Engineer: The target is a ubiquitin-like domain-containing protein from Cyprinodon variegatus, possibly just one domain of it: MIYQIVVLGAKGGDLTIDLCTYQEEMERLTVMNLKQKIAESLTEKAGGECLVRDMRLIFGNKTLEEKKRLLDYGIQHLSRIHMVIPLDGGLLL

The starting design is a 64-residue minibinder: PSDAYYMYRKFLPIFNLQQQGRSHLSRQETLEYLKEVYEIIKNLDPEFGRKREGEIERKIRILQ

Computed backbone of the complex, before any changes:
């Protein structure tokens, strides 16, 4: 089974991110790991480091802290996670 | 600026694109998305949410 999440951007577009295939892996994934996967999907380049640094992820009523696990927030298969990037530029989604 | 502020800053372009006929979303999809964003704003920063309530609710009603 492929565990996935849905990332929601500013223009209402969504992006489905493949996380892992095993429950034990899912339980170990951190918010930093998720940010890195999102950045890789959006840029397909090393430039994703800047995106990770500025990216904010929001699930439910909480801003996700990089050091915490996805499990700590109750994030599951196909959970909807909002992404914001507080940049003067445009948004990628 | 708080994360509620950044969520609010995303709200306006989504609404404006719908009103301009340039959105990738249907009217109903846009409405549902903006309601979700509004709930998130209120939960992240209730005072900021109350300050913007009139504006946000008016725009949501336009789409209804």
């Amino acid at each position: 089974m492929i565990y996935q999440i849905v990332v929601l951007g500013a223009k209402g577009g969504d992006l489905t991110i493949d996380l892992c295939t095993y429950q034990e892996e899912m339980e170990r994934l951190t918010v930093m790991n998720l940010k890195q996967k999102i950045a890789e999907s959006l840029t397909e380049k090393a430039g994703g480091e800047c995106l990770v640094r500025d990216m904010r992820l929001i699930f439910g009523n909480k801003t996700l802290e990089e050091k915490k696990r996805l499990l700590d927030y109750g994030i599951q298969h196909l959970s909807r996670i909002h992404m914001v990037i507080p940049l003067d530029g445009g948004l990628l989604l | 600026p708080s994360d509620a502020y950044y969520m609010y800053r995303k709200f306006l372009p989504i609404f404006n694109l719908q009103q301009q006929g340039r959105s990738h979303l249907s009217r109903q999809e846009t409405l549902e998305y903006l309601k979700e964003v509004y709930e998130i704003i209120k939960n992240l920063d209730p005072e900021f949410g109350r300050k913007r309530e009139g504006e946000i609710e008016r725009k949501i009603r336009i789409l209804q």

How does it sit on the target?

Analyst: It has no reliable predicted placement. Every structure and outcome here is computed, and none is a laboratory measurement.

Engineer: What do Y33L, I40T and L44F, all in the binder's second helix, do to binding?

Analyst: Predicted binding becomes weaker. Neither version settles into a dependable pose, so contacts cannot explain why.

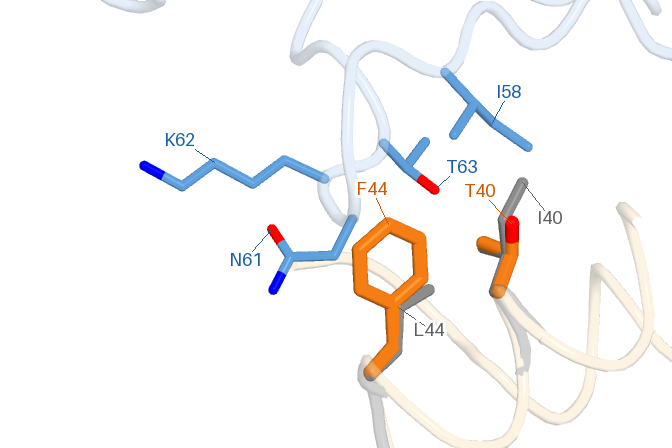
L44F and I40T near target I58, N61, K62 and T63, with the old binder overlaid on the new pose, old side chains gray, new ones orange and target residues blue. Here and below, any dashes link polar atoms that lie close in one sampled model; only those that persist from model to model count as bonds in the text.

Engineer: True or false: D3E and L17K in the first helix, plus Y33F, would cost some binding.

Analyst: True, binding is predicted to fall. The placement stays uncertain, and no single change can be blamed.

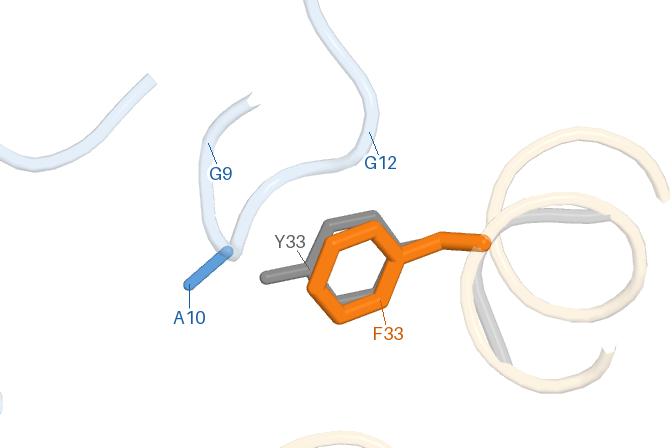
Y33F near target G9, A10 and G12, with the old binder overlaid on the new pose.

Engineer: Tighter or looser after M7L and K10S in the first helix and Y38K in the second?

Analyst: Neither, really. Predicted binding is about the same, with no trustworthy interface to interpret.

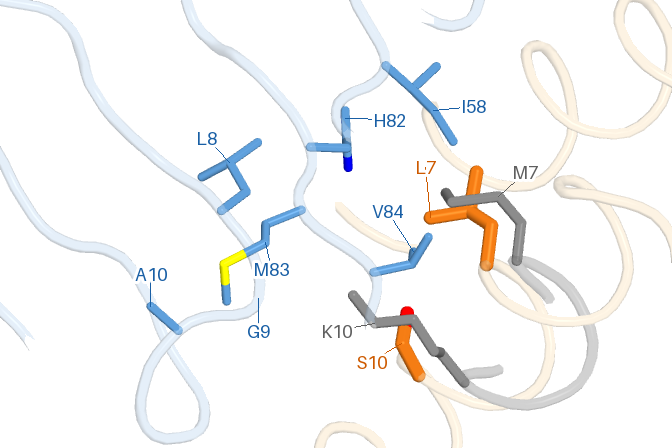
K10S and M7L near target A10, I58, H82 and V84.

Engineer: What consequence does K10A have?

Analyst: Essentially none for predicted binding. Trimming the lysine leaves the pose unresolved, and the starting sequence remains the working design.

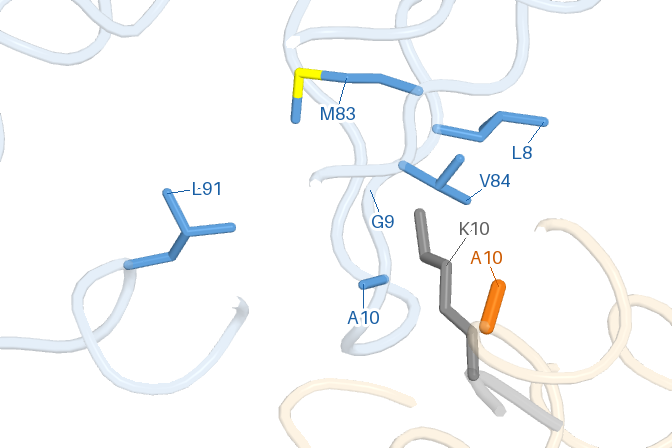
K10A near target L8, G9, A10 and M83.

Engineer: True or false: D3V, with E36D and N43E in the second helix, would weaken binding.

Analyst: True, as modelled. There are again no reliable contacts to supply a reason.

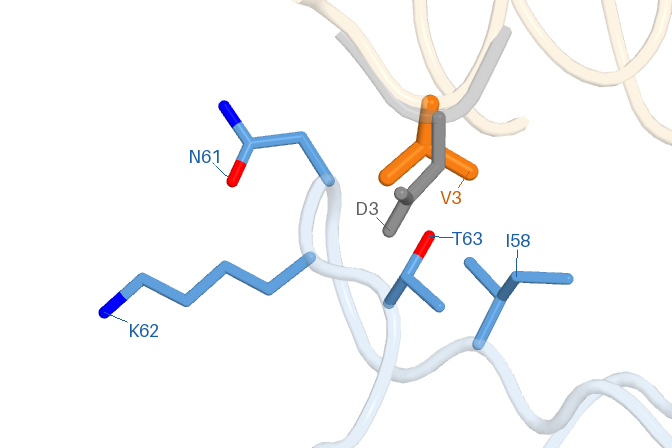
D3V near target I58, K62 and T63, with the old binder overlaid on the new pose.

Engineer: Tighter or looser after Y6L, I14L and Y33R?

Analyst: Far tighter in the prediction, and a definite pose emerges. On the first helix, L6 rests against target R56, V84 and P86, while L14 meets target A10. On the second, R33 lies against target L8 and forms a salt bridge with target D14, despite the target's positive R80 nearby. Nonpolar packing and charge pairing plausibly anchor both helices, though the credit cannot be divided. All three changes enter the working design.

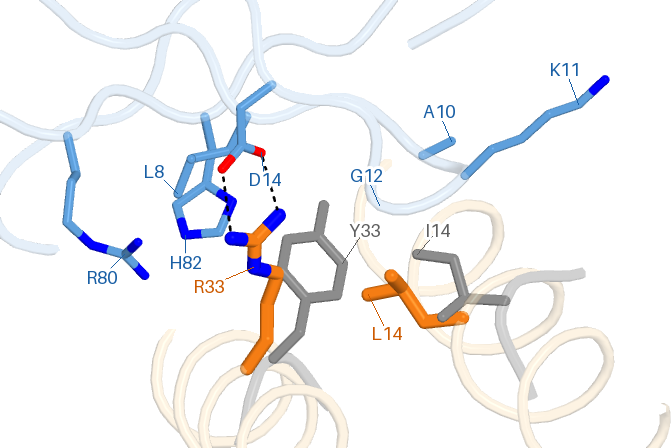
Y33R and I14L near target L8, A10, D14 and R80.

Engineer: What does I40T alone do to binding?

Analyst: Predicted binding becomes far weaker. Binder I40 sits against target I58 and H82, whereas the smaller, more polar threonine only grazes those residues and G60. Binder L14 also loses target A10. Lost packing is the likely cause, and the working design keeps isoleucine.

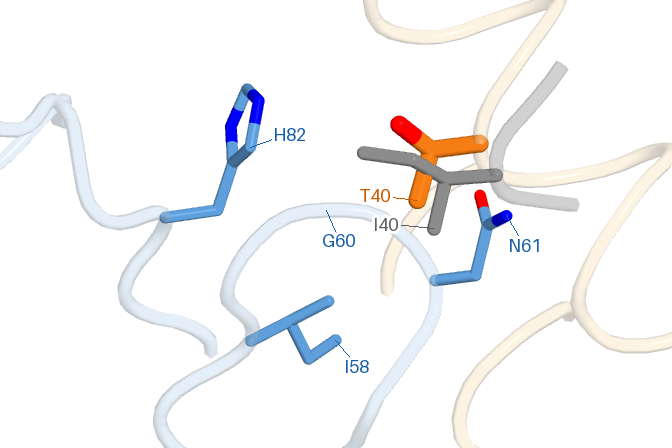
I40T near target I58, G60, N61 and H82.

Engineer: True or false: K10N, P13M and I40T together would cost some binding.

Analyst: False; predicted binding improves, and this becomes the working design. Binder N10 keeps contact with target A10 but gives up lysine's hydrogen bonds to target H82 and the L8 and M83 backbone. T40 now hydrogen-bonds to that histidine, while binder E36 loses its own bond to it. M13 only brushes the target, though replacing proline may steady the first helix. Elsewhere, binder D3 reaches target I58, binder R9 bonds to the target's I85 backbone, and binder L14 gains target K11. No change is isolated, but threonine's fit seems to depend on its surroundings.

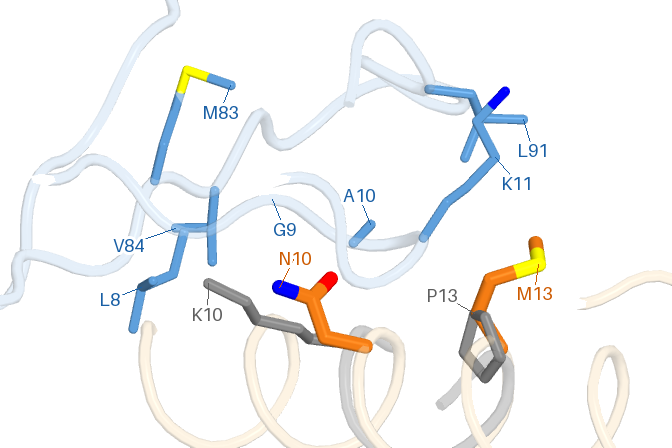
K10N and P13M near target A10, K11, M83 and L91.

Engineer: Tighter or looser after N43Y?

Analyst: Looser, as computed. Binder N43 touches target N61, and tyrosine adds G60 in the same loop. The contacts do not explain the decline, and asparagine stays.

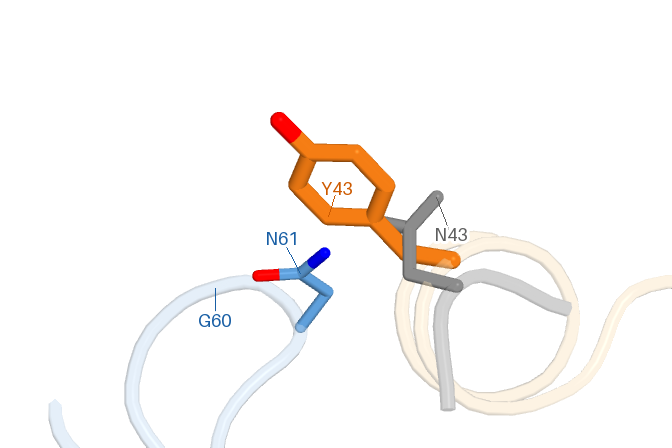
N43Y beside target G60 and N61.

Engineer: What consequence do L6F, N10S and E36A have?

Analyst: Modelled binding weakens, so none is kept. F6 retains leucine's partners, and S10 adds a hydrogen bond to the target's A10 backbone. However, A36 loses glutamate's salt bridge with target R80 and its contact with target H82. Binder P1, M7 and R9 also lose contacts. The missing charge pair may matter, but this trial cannot single it out.

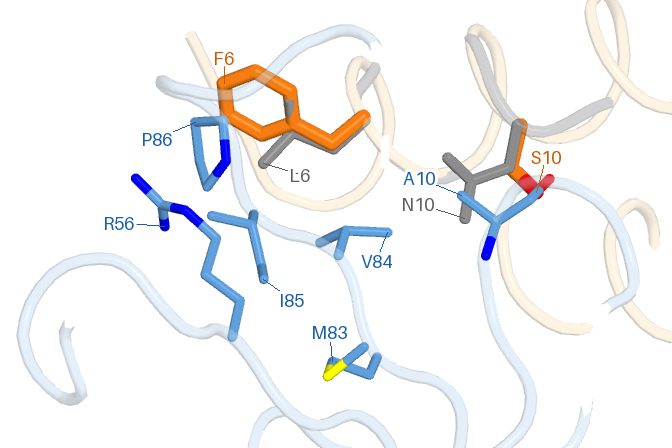
L6F and N10S near target A10, R56, V84 and P86.

Engineer: True or false: P1Q would cost some binding.

Analyst: False; predicted binding is about level. The binder's first residue stops touching target P86 but still hydrogen-bonds to target R56 through its own backbone, which may explain the tolerance. The working design keeps proline.

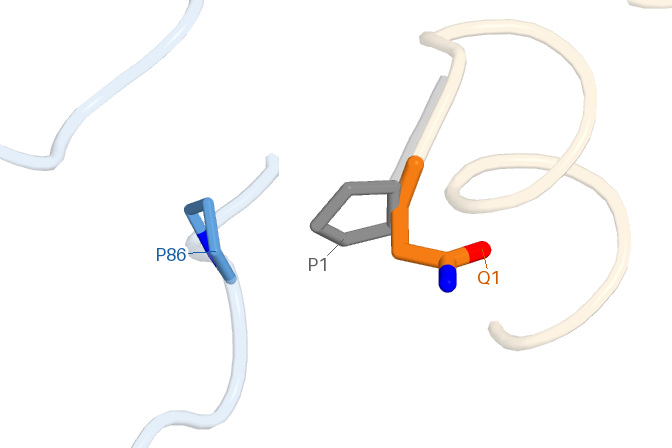
P1Q beside target P86.

Engineer: Tighter or looser after P1V, L17Q and L44R?

Analyst: Far looser by prediction, and the pose becomes uncertain. In the working design, P1 meets target R56 and P86, L17 leans on target K11, and L44 lies against target I58, N61 and K62. Replacing the leucines with polar residues could spoil that packing, and arginine might repel K62, but both ideas are inferences.

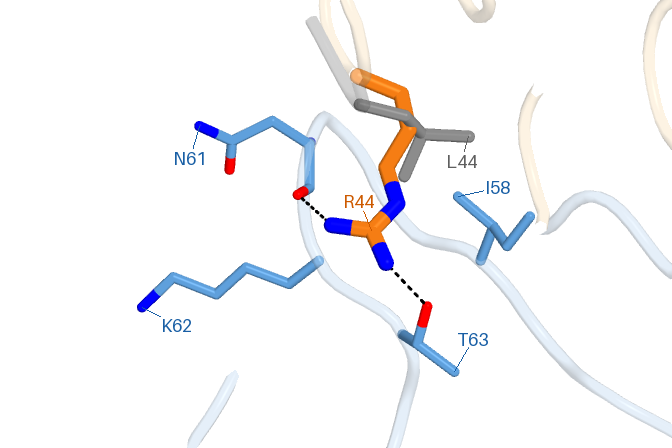
L44R near target I58, N61, K62 and T63.

Engineer: What happens to binding with L14Y, R33H and E36M?

Analyst: It is predicted to become far weaker, with no dependable placement left. Beforehand, binder L14 contacts target A10 and K11, while binder R33 and E36 pair with target D14 and R80 respectively. Removing both charged partners while putting a bulky ring beside the target loop may be too disruptive.

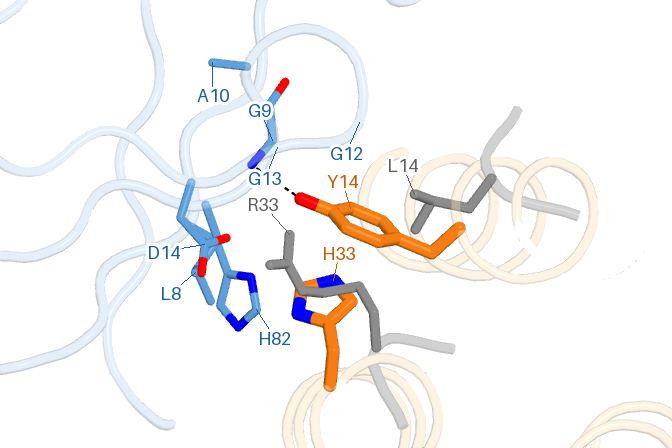
R33H and L14Y near target L8, A10, G12 and D14.

Engineer: True or false: L6R would sacrifice some binding.

Analyst: True, a loss is expected. Arginine still touches target R56 and V84, but loses P86 and brings positive charge close to R56. Hydrogen bonds from binder P1 and R9 disappear too. Repulsion and poorer packing probably both contribute, and leucine stays.

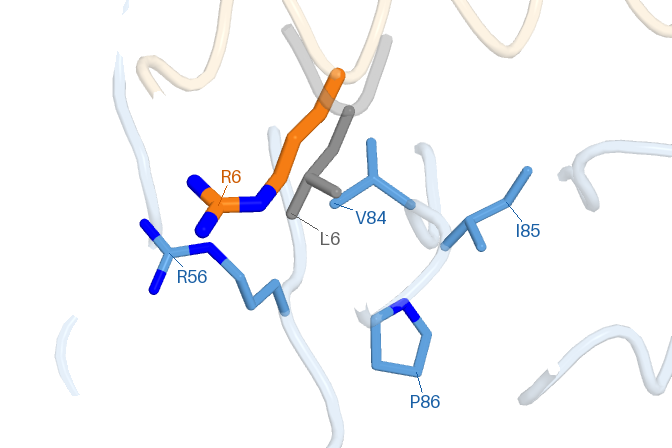
L6R near target R56, V84, I85 and P86.

Engineer: Tighter or looser after R33V?

Analyst: Looser, as modelled. Valine still meets target L8, but cannot make arginine's salt bridge to target D14 or its hydrogen bond to the target's G12 backbone. Elsewhere, binder N10 and E36 gain hydrogen bonds and T40 loses one. Arginine's polar contacts appear to outweigh its closeness to target R80, and it remains.

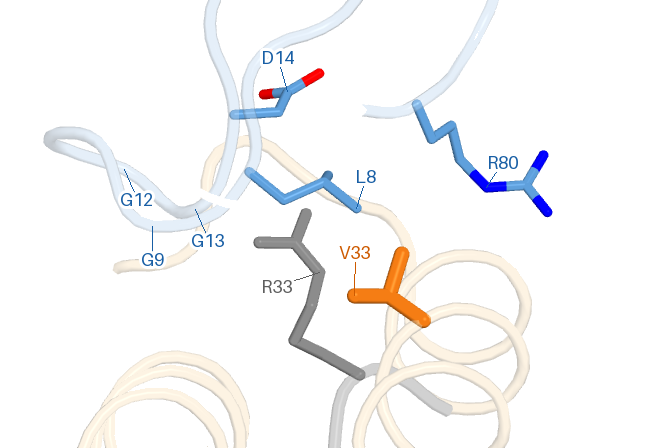
R33V near target L8, G12, D14 and R80.

Engineer: What consequence does L14I have?

Analyst: Predicted binding becomes stronger. Isoleucine keeps target A10 and K11 and adds G12, so its branching may fit this turn better. Binder N10 gains a hydrogen bond to the target's M83 backbone, while binder E36 leaves target H82. The working design takes I14, restoring the starting residue: a change that arrives in a successful group need not be the best choice itself.

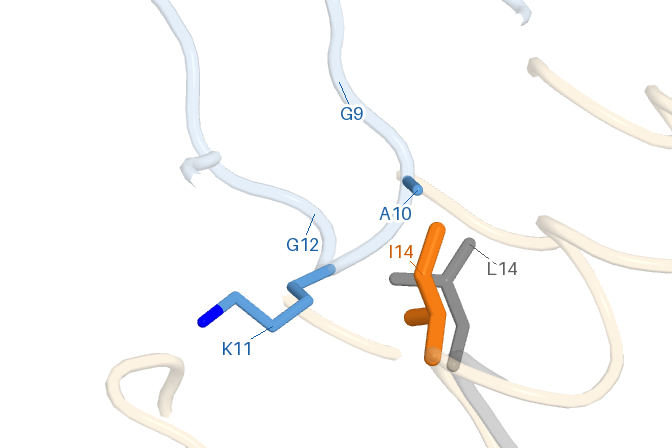
L14I beside target G9, A10, K11 and G12.

Engineer: True or false: D3E, L17Q and L44W would cost some binding.

Analyst: True, and the predicted loss is large, leaving no clear pose. Binder D3 normally forms a salt bridge with target R56 and a hydrogen bond with target T63. Binder L17 contacts target K11, and binder L44 contacts target I58 and K62. A longer acid, a polar glutamine or a bulky tryptophan could each upset that fit. L17Q appears in two trials that lose the pose, but never alone.

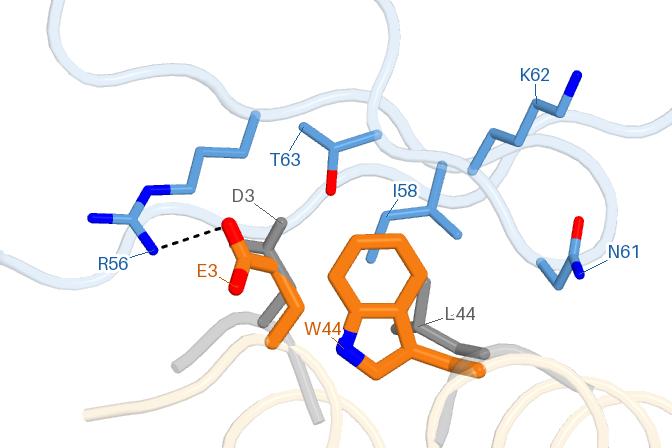
L44W and D3E near target R56, I58, K62 and T63.

Engineer: Tighter or looser after M7L alone?

Analyst: Tighter, by prediction, and it joins the working design. Leucine touches the same target residues as methionine, I58, H82 and V84, while binder V37 gains contact with target H82. A less flexible side chain may seat better on this patch. The earlier trial containing M7L shows no gain, but it includes other changes and lacks a defined interface.

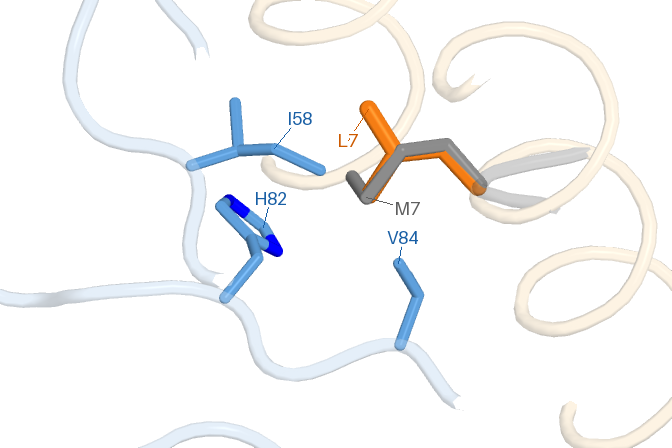
M7L against target I58, H82 and V84.

Engineer: Which design comes out best overall?

Analyst: The one carrying Y6L, M7L, K10N, P13M, Y33R and I40T. It has a confidently modelled interface and far better predicted binding than the start: PSDAYLLYRNFLMIFNLQQQGRSHLSRQETLERLKEVYETIKNLDPEFGRKREGEIERKIRILQ

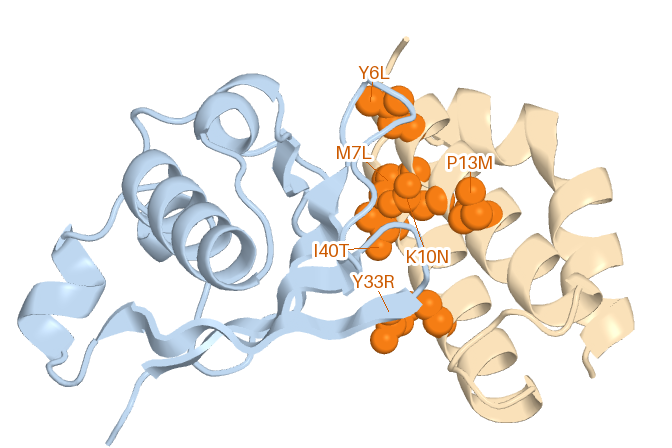
The whole final complex, with the target pale blue, the binder pale orange and side chains that differ from the start as orange spheres.

Engineer: What does this target want from a binder?

Analyst: The predictions favor aliphatic packing bordered by matched charges. On the first helix, that means leucines at 6 and 7 against the target's I58, H82, V84 and P86 surface, and isoleucine at 14 against its A10 to G12 turn. Binder L17 and L44 extend the packing, though they are only ever changed in groups.

Around these, binder R33 pairs with target D14, the salt bridge best supported by a lone change. Binder D3, R9 and E36 pair with target R56, D88 and R80 respectively. Binder N10 and T40 supply hydrogen bonds, but threonine is favored only in the company of N10 and M13; without them, isoleucine does far better.

The predictions argue against positive charge at binder position 6, a short nonpolar residue at 33, tyrosine at 43, and replacing several packing or salt-bridging residues at once.